# Side-chain swaps in a minibinder against a STAS/SEC14 protein

The target was a STAS/SEC14 domain-containing protein from Catalimonadaceae, possibly a single domain of it.

Target sequence: MEYFKNEFAMINYLDDVKTVELVWKQTTNSQKYREIFAKGVEALEKYQISNWLSDTTDQGLVSPEDRKWLESHMIPTAVQKGLRNIAVLVSKDVFKKYYVDSVRKHVEKSHLCMQYFDKREDAIQWLNEINNARLAQSA

Starting binder sequence: ESEKELFVRLFREVKAMYRAEIRNILREARNSEDPEEKLEEVREDLAYMRADIREFRRFFRDYFGDGDDEEFDRLLRQ

Modelled complex:
Amino acid sequence: MEYFKNEFAMINYLDDVKTVELVWKQTTNSQKYREIFAKGVEALEKYQISNWLSDTTDQGLVSPEDRKWLESHMIPTAVQKGLRNIAVLVSKDVFKKYYVDSVRKHVEKSHLCMQYFDKREDAIQWLNEINNARLAQSA
Amino acid sequence: ESEKELFVRLFREVKAMYRAEIRNILREARNSEDPEEKLEEVREDLAYMRADIREFRRFFRDYFGDGDDEEFDRLLRQ
């Protein structure tokens, strides 16, 4: 289900895996970058979920200033609103793998699980495994 | 261009972004009522950049195997 779309990104709600999906279409400036994440956090609240999937295949480089904002503001805000699990599609982009790994290390103290994947199917399976483990614990 | 060369070239672009940010802060400091606050921002950015280079070197070594610090340093200086 489409939640939000513009020329830079699309935000979907994936009900089958209880996940907010952010699909980057192209490089953005800082203002649009931050507005798009704000829409994603709105979706987390609306659907009362803890899973996030970012498709960064077409995202491009993120500036150091925007990375600092992501690490120090956006991610902590999303965690306060219930975010617990982030899957990131990097395809075969080694630099993006470095970038995601660096972000993960900065936020690892936040009760957050963050992992990168080359294939969407693997990310979806990981999110399903998390959801199934949660259901088993509640039973 | 090899995967190693591309990887380091993209990091050089990030370093250029750090330098541009620092130049902008220094420019703002000339017109600021509190230039010491702006200089502290520069020190923090430099510390962040040094940490980013250190982490990038570690990732390069781990990802490409038998890390060659001389190769990494040569590529980064280009």

All structures here were modeled, so read every effect on binding as a prediction rather than a measurement.

## The binder's contact helices and a loop

The first variant carried L10I, and its predicted binding was greatly reduced relative to the starting design, which remained the parent (the best design so far). In the binder's first helix, L10 had rested against target L61 and F95. With isoleucine, the binder could not be placed reliably on the target. Isoleucine branches closer to the backbone than leucine, a shape that may have fitted poorly in this particular parent.

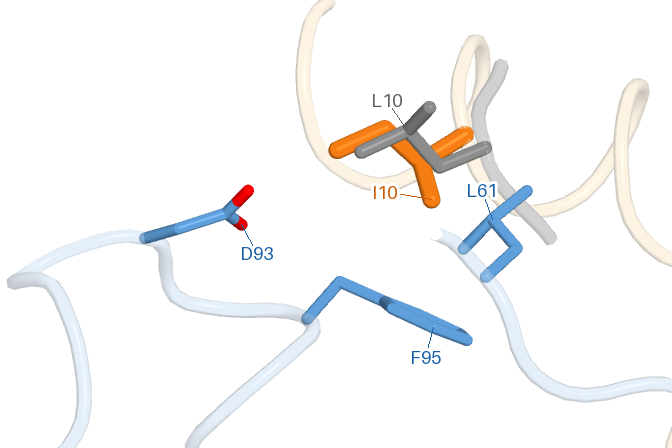
L10I with the old side chain in gray, the new one in orange, and target L61, D93 and F95 in blue. In every panel, a dashed line is a polar contact in that particular model; the text counts only contacts that most of the models share.

E55Y, in the second helix, sharply reduced predicted binding. Binder E55 had formed a salt bridge with target K105, and the variant had no well-defined bound position. Tyrosine is bulky and neutral, so losing the negative charge near that lysine was a plausible cause.

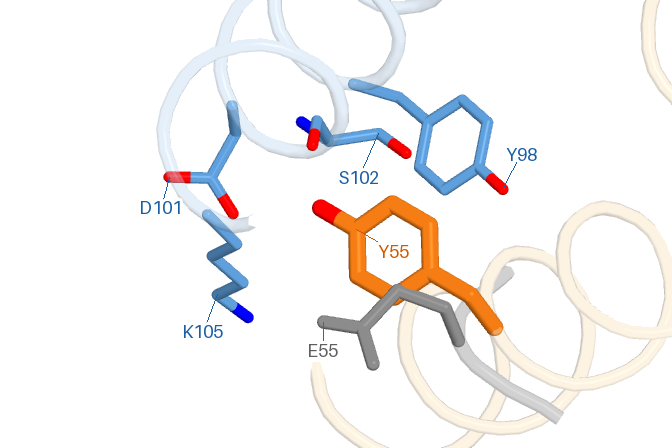
E55Y laid onto the parent's pose, with target Y98, D101, S102 and K105.

With E33A, predicted binding was essentially unchanged, and the swap was not kept. Binder position 33 lay in a loop, where neither glutamate nor alanine made lasting contact with the target. Trimming this side chain probably took nothing from the interface.

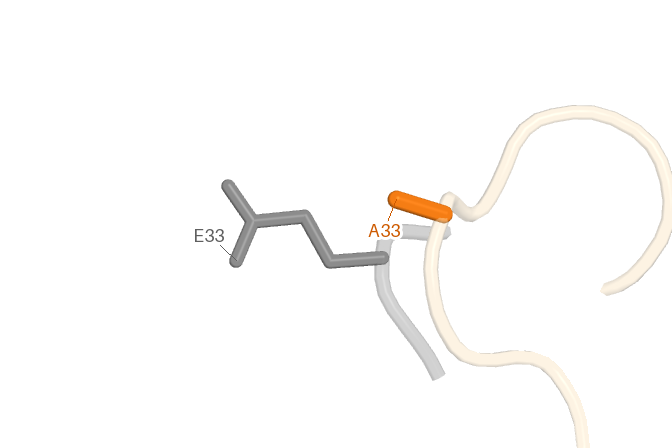
E33A, with no target residue near enough to be drawn.

The swap E3L, near the start of the first helix, left predicted binding much reduced. Binder E3 had leaned on target V94. Leucine might seem a natural partner for valine, yet no dependable complex emerged. The old contact did not explain this, although glutamate often stabilizes the first turn of a helix and may have done so here.

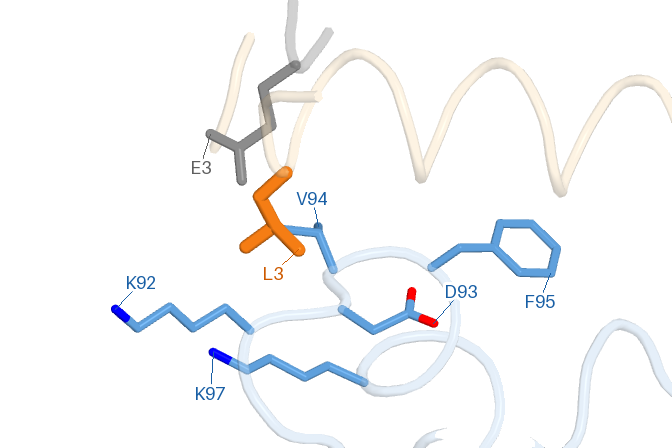
E3L overlaid on the parent's pose, beside target K92, D93, V94, F95 and K97.

## Around target K68 and L61

D45N left predicted binding about unchanged and was not carried forward. In the second helix, binder D45 had made a salt bridge with target K68, and asparagine made a hydrogen bond to the same lysine. A neutral polar group of similar size apparently served as well as the charge.

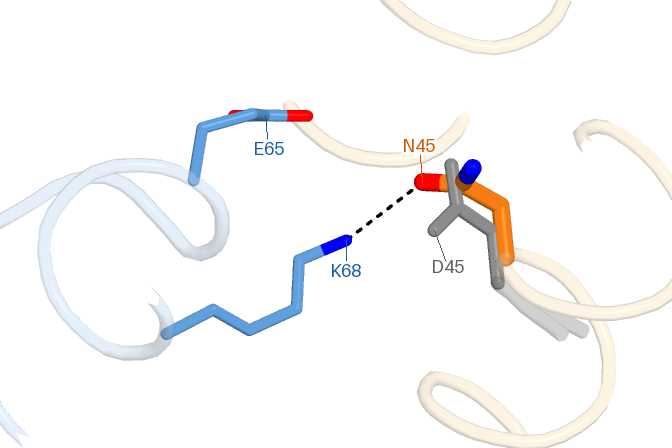
D45N with target E65 and K68.

For Y48K, one helical turn along, predicted binding was greatly reduced. Binder Y48 had hydrogen-bonded to target R67 and E71 while lying against R67 and K68. The variant's placement was uncertain. Lysine removed the broad ring and put a positive charge near those basic target residues, and either change could have been responsible.

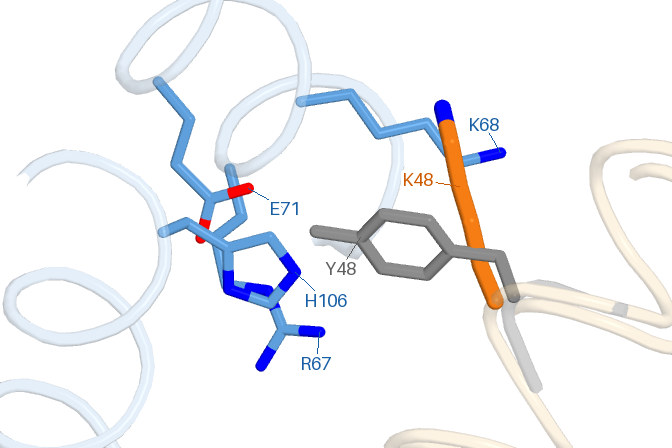
Y48K laid onto the parent's pose, among target R67, K68, E71 and H106.

Back in the first helix, E13M strongly reduced predicted binding. Binder E13 had touched target L61, presumably through the hydrocarbon part of its side chain. Methionine could in principle have done the same, so that contact did not explain why the variant lacked a clear binding mode.

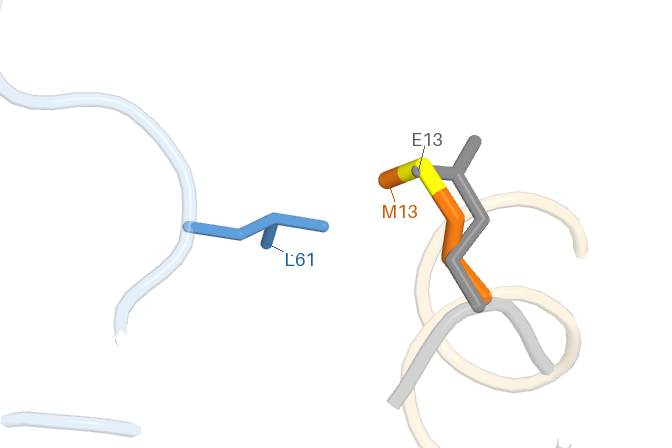
E13M superimposed on the parent's pose, next to target L61.

## The surface around target V94, F95 and Y98

F56I improved predicted binding, and this variant became the parent. From the second helix, binder I56 met target F95 and Y98, just as the phenylalanine had. The differences lay nearby: binder V14 gained contact with target L61, and binder F64 with target V94. Meanwhile, binder F7 drew away from target Y98, binder F11 eased off target F95, and binder D52 lost a backbone hydrogen bond with target Y98. The smaller side chain may have let the helices settle more comfortably around the target's rings.

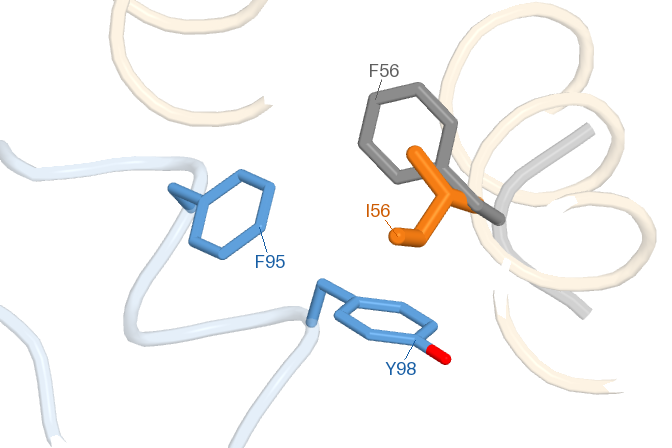
F56I with target F95 and Y98.

On this new parent, the double swap F11Y/Y63S greatly reduced predicted binding. Binder F11, in the first helix, had only grazed target F95, while binder Y63, in the second, had covered target V94. One swap added a hydroxyl and the other removed a ring, and the resulting complex was poorly defined. This variant alone could not separate their effects.

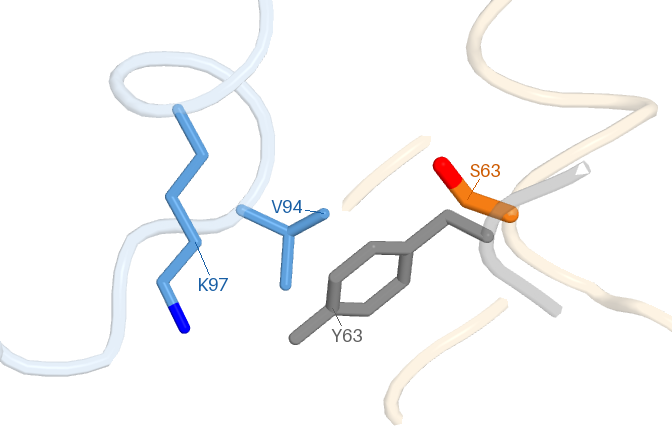
Y63S laid onto the parent's pose, with target V94 and K97.

Next came E55R, for which predicted binding was heavily reduced. In this parent, binder E55 lay against target Y98, whereas the arginine variant could not be positioned with any certainty. Target K105 was close by, so reversing the charge may have introduced repulsion. Together with E55Y, this suggested that a large side chain without a negative charge suited the site poorly.

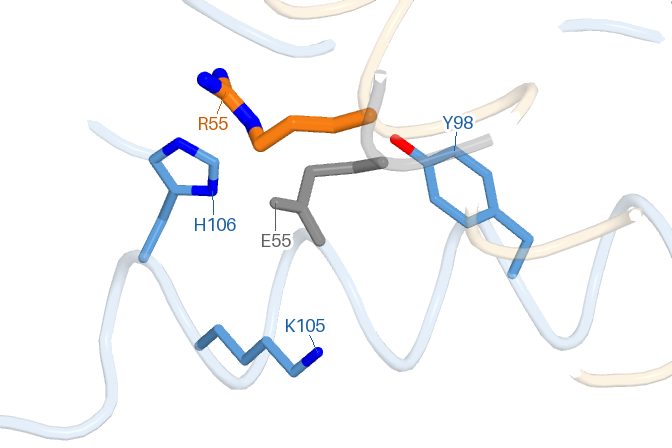
E55R overlaid on the parent's pose, near target Y98, K105 and H106.

F11Y on its own also left predicted binding far below the parent's. Although binder F11 had merely brushed target F95, an added hydroxyl was enough to leave the bound arrangement unresolved. The ring may have occupied a nonpolar space, perhaps partly within the binder, where a polar group was costly. This swap could account for the result of F11Y/Y63S, so the effect of Y63S remained unknown.

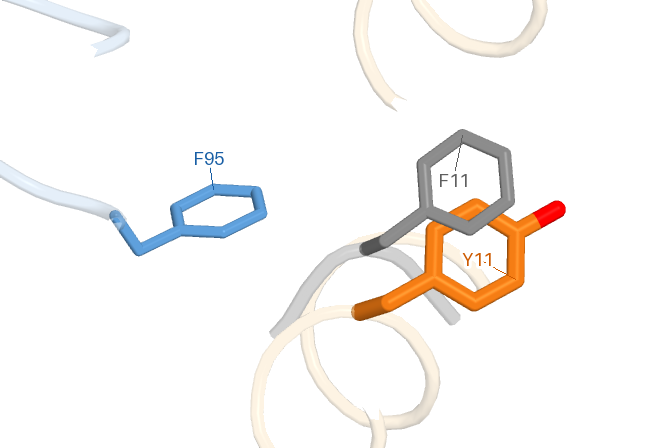
F11Y beside target F95.

When L10I was tried again, now alongside the inherited F56I, predicted binding was about unchanged. Leucine and isoleucine each contacted target F95, and binder D52 regained its backbone hydrogen bond with target Y98. The parent kept leucine. The same swap had been very costly in the starting design, where L10 also reached target L61, so its effect appeared to depend on how the surrounding interface was arranged.

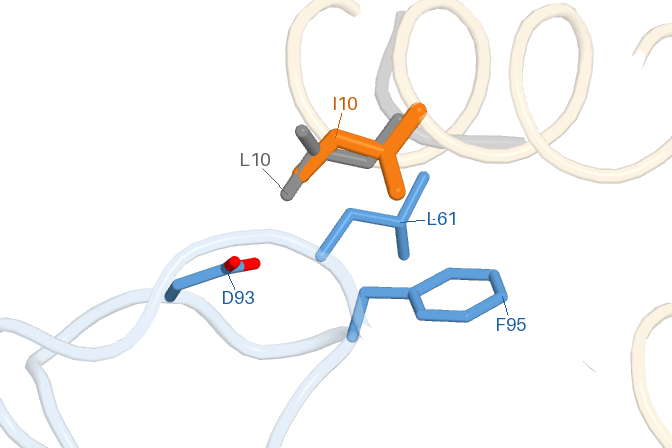
L10I with target L61, D93 and F95.

The F59K variant showed a large reduction in predicted binding. The ring of binder F59, in the second helix, had lain against target K97 and Y98, and no trustworthy placement was found without it. Lysine probably offered a poorer surface to the target's tyrosine while bringing a like charge toward target K97.

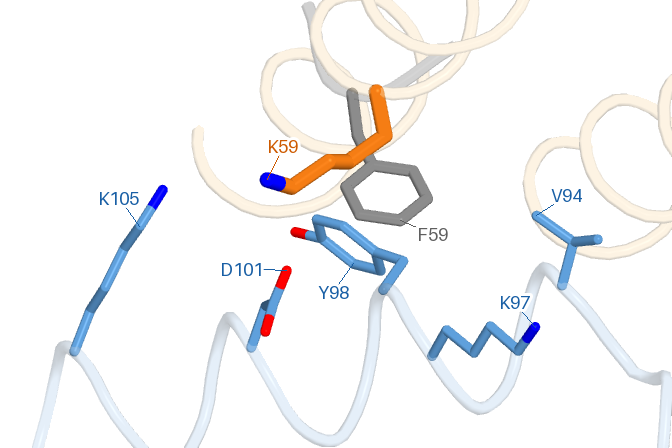
F59K laid onto the parent's pose, with target V94, K97, Y98, D101 and K105.

With E55D, predicted binding improved, and the swap joined F56I in the parent. Aspartate touched target Y98 as glutamate had, so the contacts gave no clear explanation. Unlike tyrosine and arginine, however, it preserved the negative charge near target K105. Its shorter side chain may have held that charge with less flexibility or crowding.

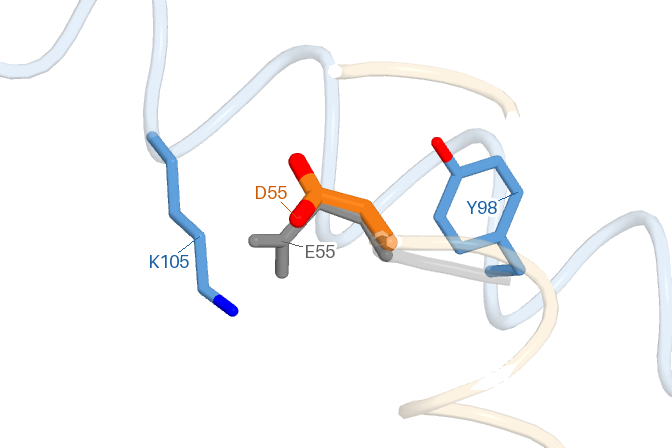
E55D with target Y98 and K105.

## The third helix and the face toward target L61 and P64

D73A, in the binder's third helix, greatly reduced predicted binding. Binder D73 had no persistent contact with the target, yet the alanine variant had no reliable bound position. Interface contacts could not explain this. An effect on the binder's own fold or overall charge was possible.

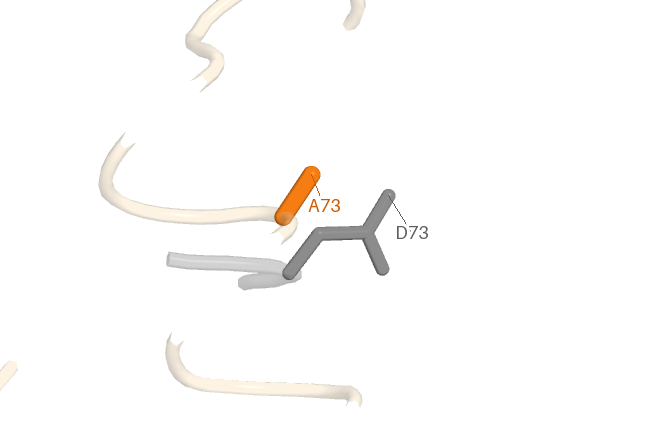
D73A, with no target residue close enough to appear.

The paired first-helix swaps L10K/Y18F improved predicted binding, and both passed into the parent. Binder L10 had contacted target F95. Lysine kept that contact, reached target L61 and formed a salt bridge with target D93, illustrating how its long hydrocarbon stem can lie on a nonpolar surface while its tip pairs with an acid. Binder F18 sat against target P64 as the tyrosine had.

Elsewhere, binder F7, F11 and V14 gained contact with target Y98, F95 and P64, respectively, while binder D55 left target Y98. The salt bridge was an appealing explanation, but neither swap was tried alone, so the gain belonged to the pair.

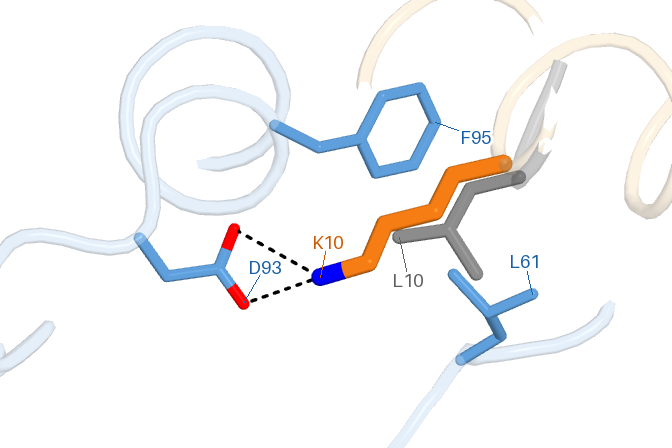
L10K with target L61, D93 and F95.

## The second helix opposite target V94 and F95

I56F restored the original residue at that position, and predicted binding was sharply reduced. The ring still met target F95 and Y98. However, binder E21 lost both its contact with target P64 and its hydrogen bond to the backbone of target E65, and binder F59 parted from target V94. The larger side chain seemed to shift the fit well beyond its own site, in keeping with the earlier preference for isoleucine.

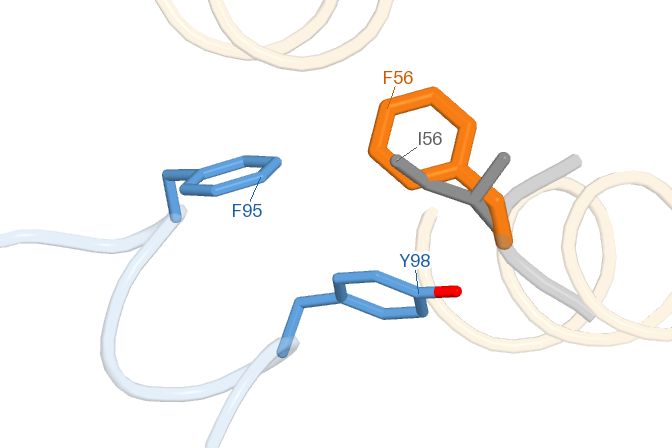
I56F with target F95 and Y98.

For F64I, predicted binding was greatly reduced, and the parent was retained. Binder F64 had by now only skimmed target V94, and isoleucine made fuller contact. Binder K10 also settled against target D93, and binder E44 formed a salt bridge with target K68. On the other hand, binder D45 approached the like charge of target E65, binder F11 lost target F95, and binder M17 and E21 lost target P64. These wider costs may have outweighed the closer local fit.

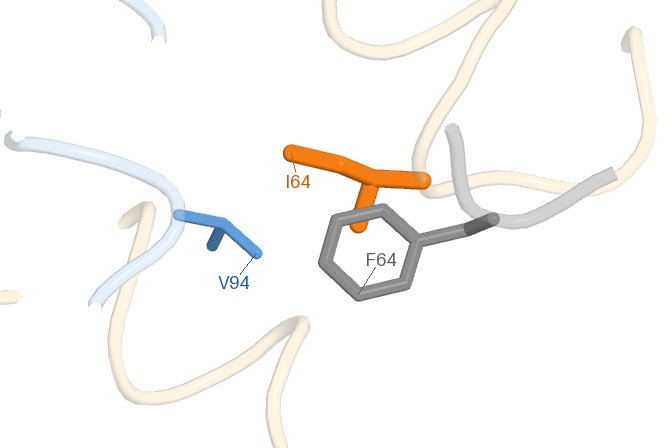
F64I beside target V94.

## The whole interface

The best design overall carried L10K/Y18F/E55D/F56I. Its predicted binding was greatly improved over the starting design, and its modeled interface was well defined.

Final binder sequence: ESEKELFVRKFREVKAMFRAEIRNILREARNSEDPEEKLEEVREDLAYMRADIRDIRRFFRDYFGDGDDEEFDRLLRQ

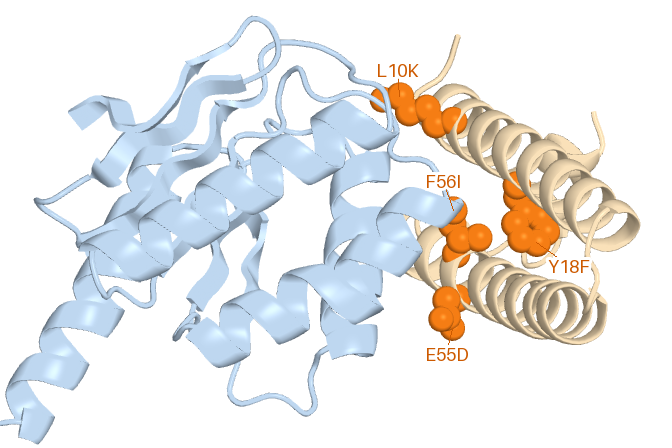
The final complex, with the target in pale blue, the binder in pale orange and the side chains that differ from the start as orange spheres.

The predictions favored a binder that covered target V94, F95 and Y98 with mostly nonpolar side chains, supplied here by binder F7, F11, V14, I56, F59 and Y63. Shape appeared to matter as well as hydrophobicity. Isoleucine was preferred to phenylalanine at binder position 56, whereas phenylalanine was preferred to tyrosine at 11, lysine at 59 and isoleucine at 64. Alongside this patch, binder V14, M17 and F18 covered the surface around target L61 and P64. Lysine at binder position 10, reaching target D93, was favored in combination with phenylalanine at 18.

On the polar side, the favored design kept binder Y48 hydrogen-bonded to target R67 and E71, binder D52 paired with target R67 and Y98, and binder E21 bonded to the backbone of target E65, although D52 and E21 were never varied. Binder position 45 accepted either aspartate or asparagine opposite target K68, and position 55 did best with a short acidic side chain.

The predictions argued against positive residues at binder positions 48, 55 and 59, all near basic target residues, and against tyrosine at 55. They also disfavored the nonpolar replacements tried for binder E3, E13 and D73, even though the contacts showed no clear need for those acids.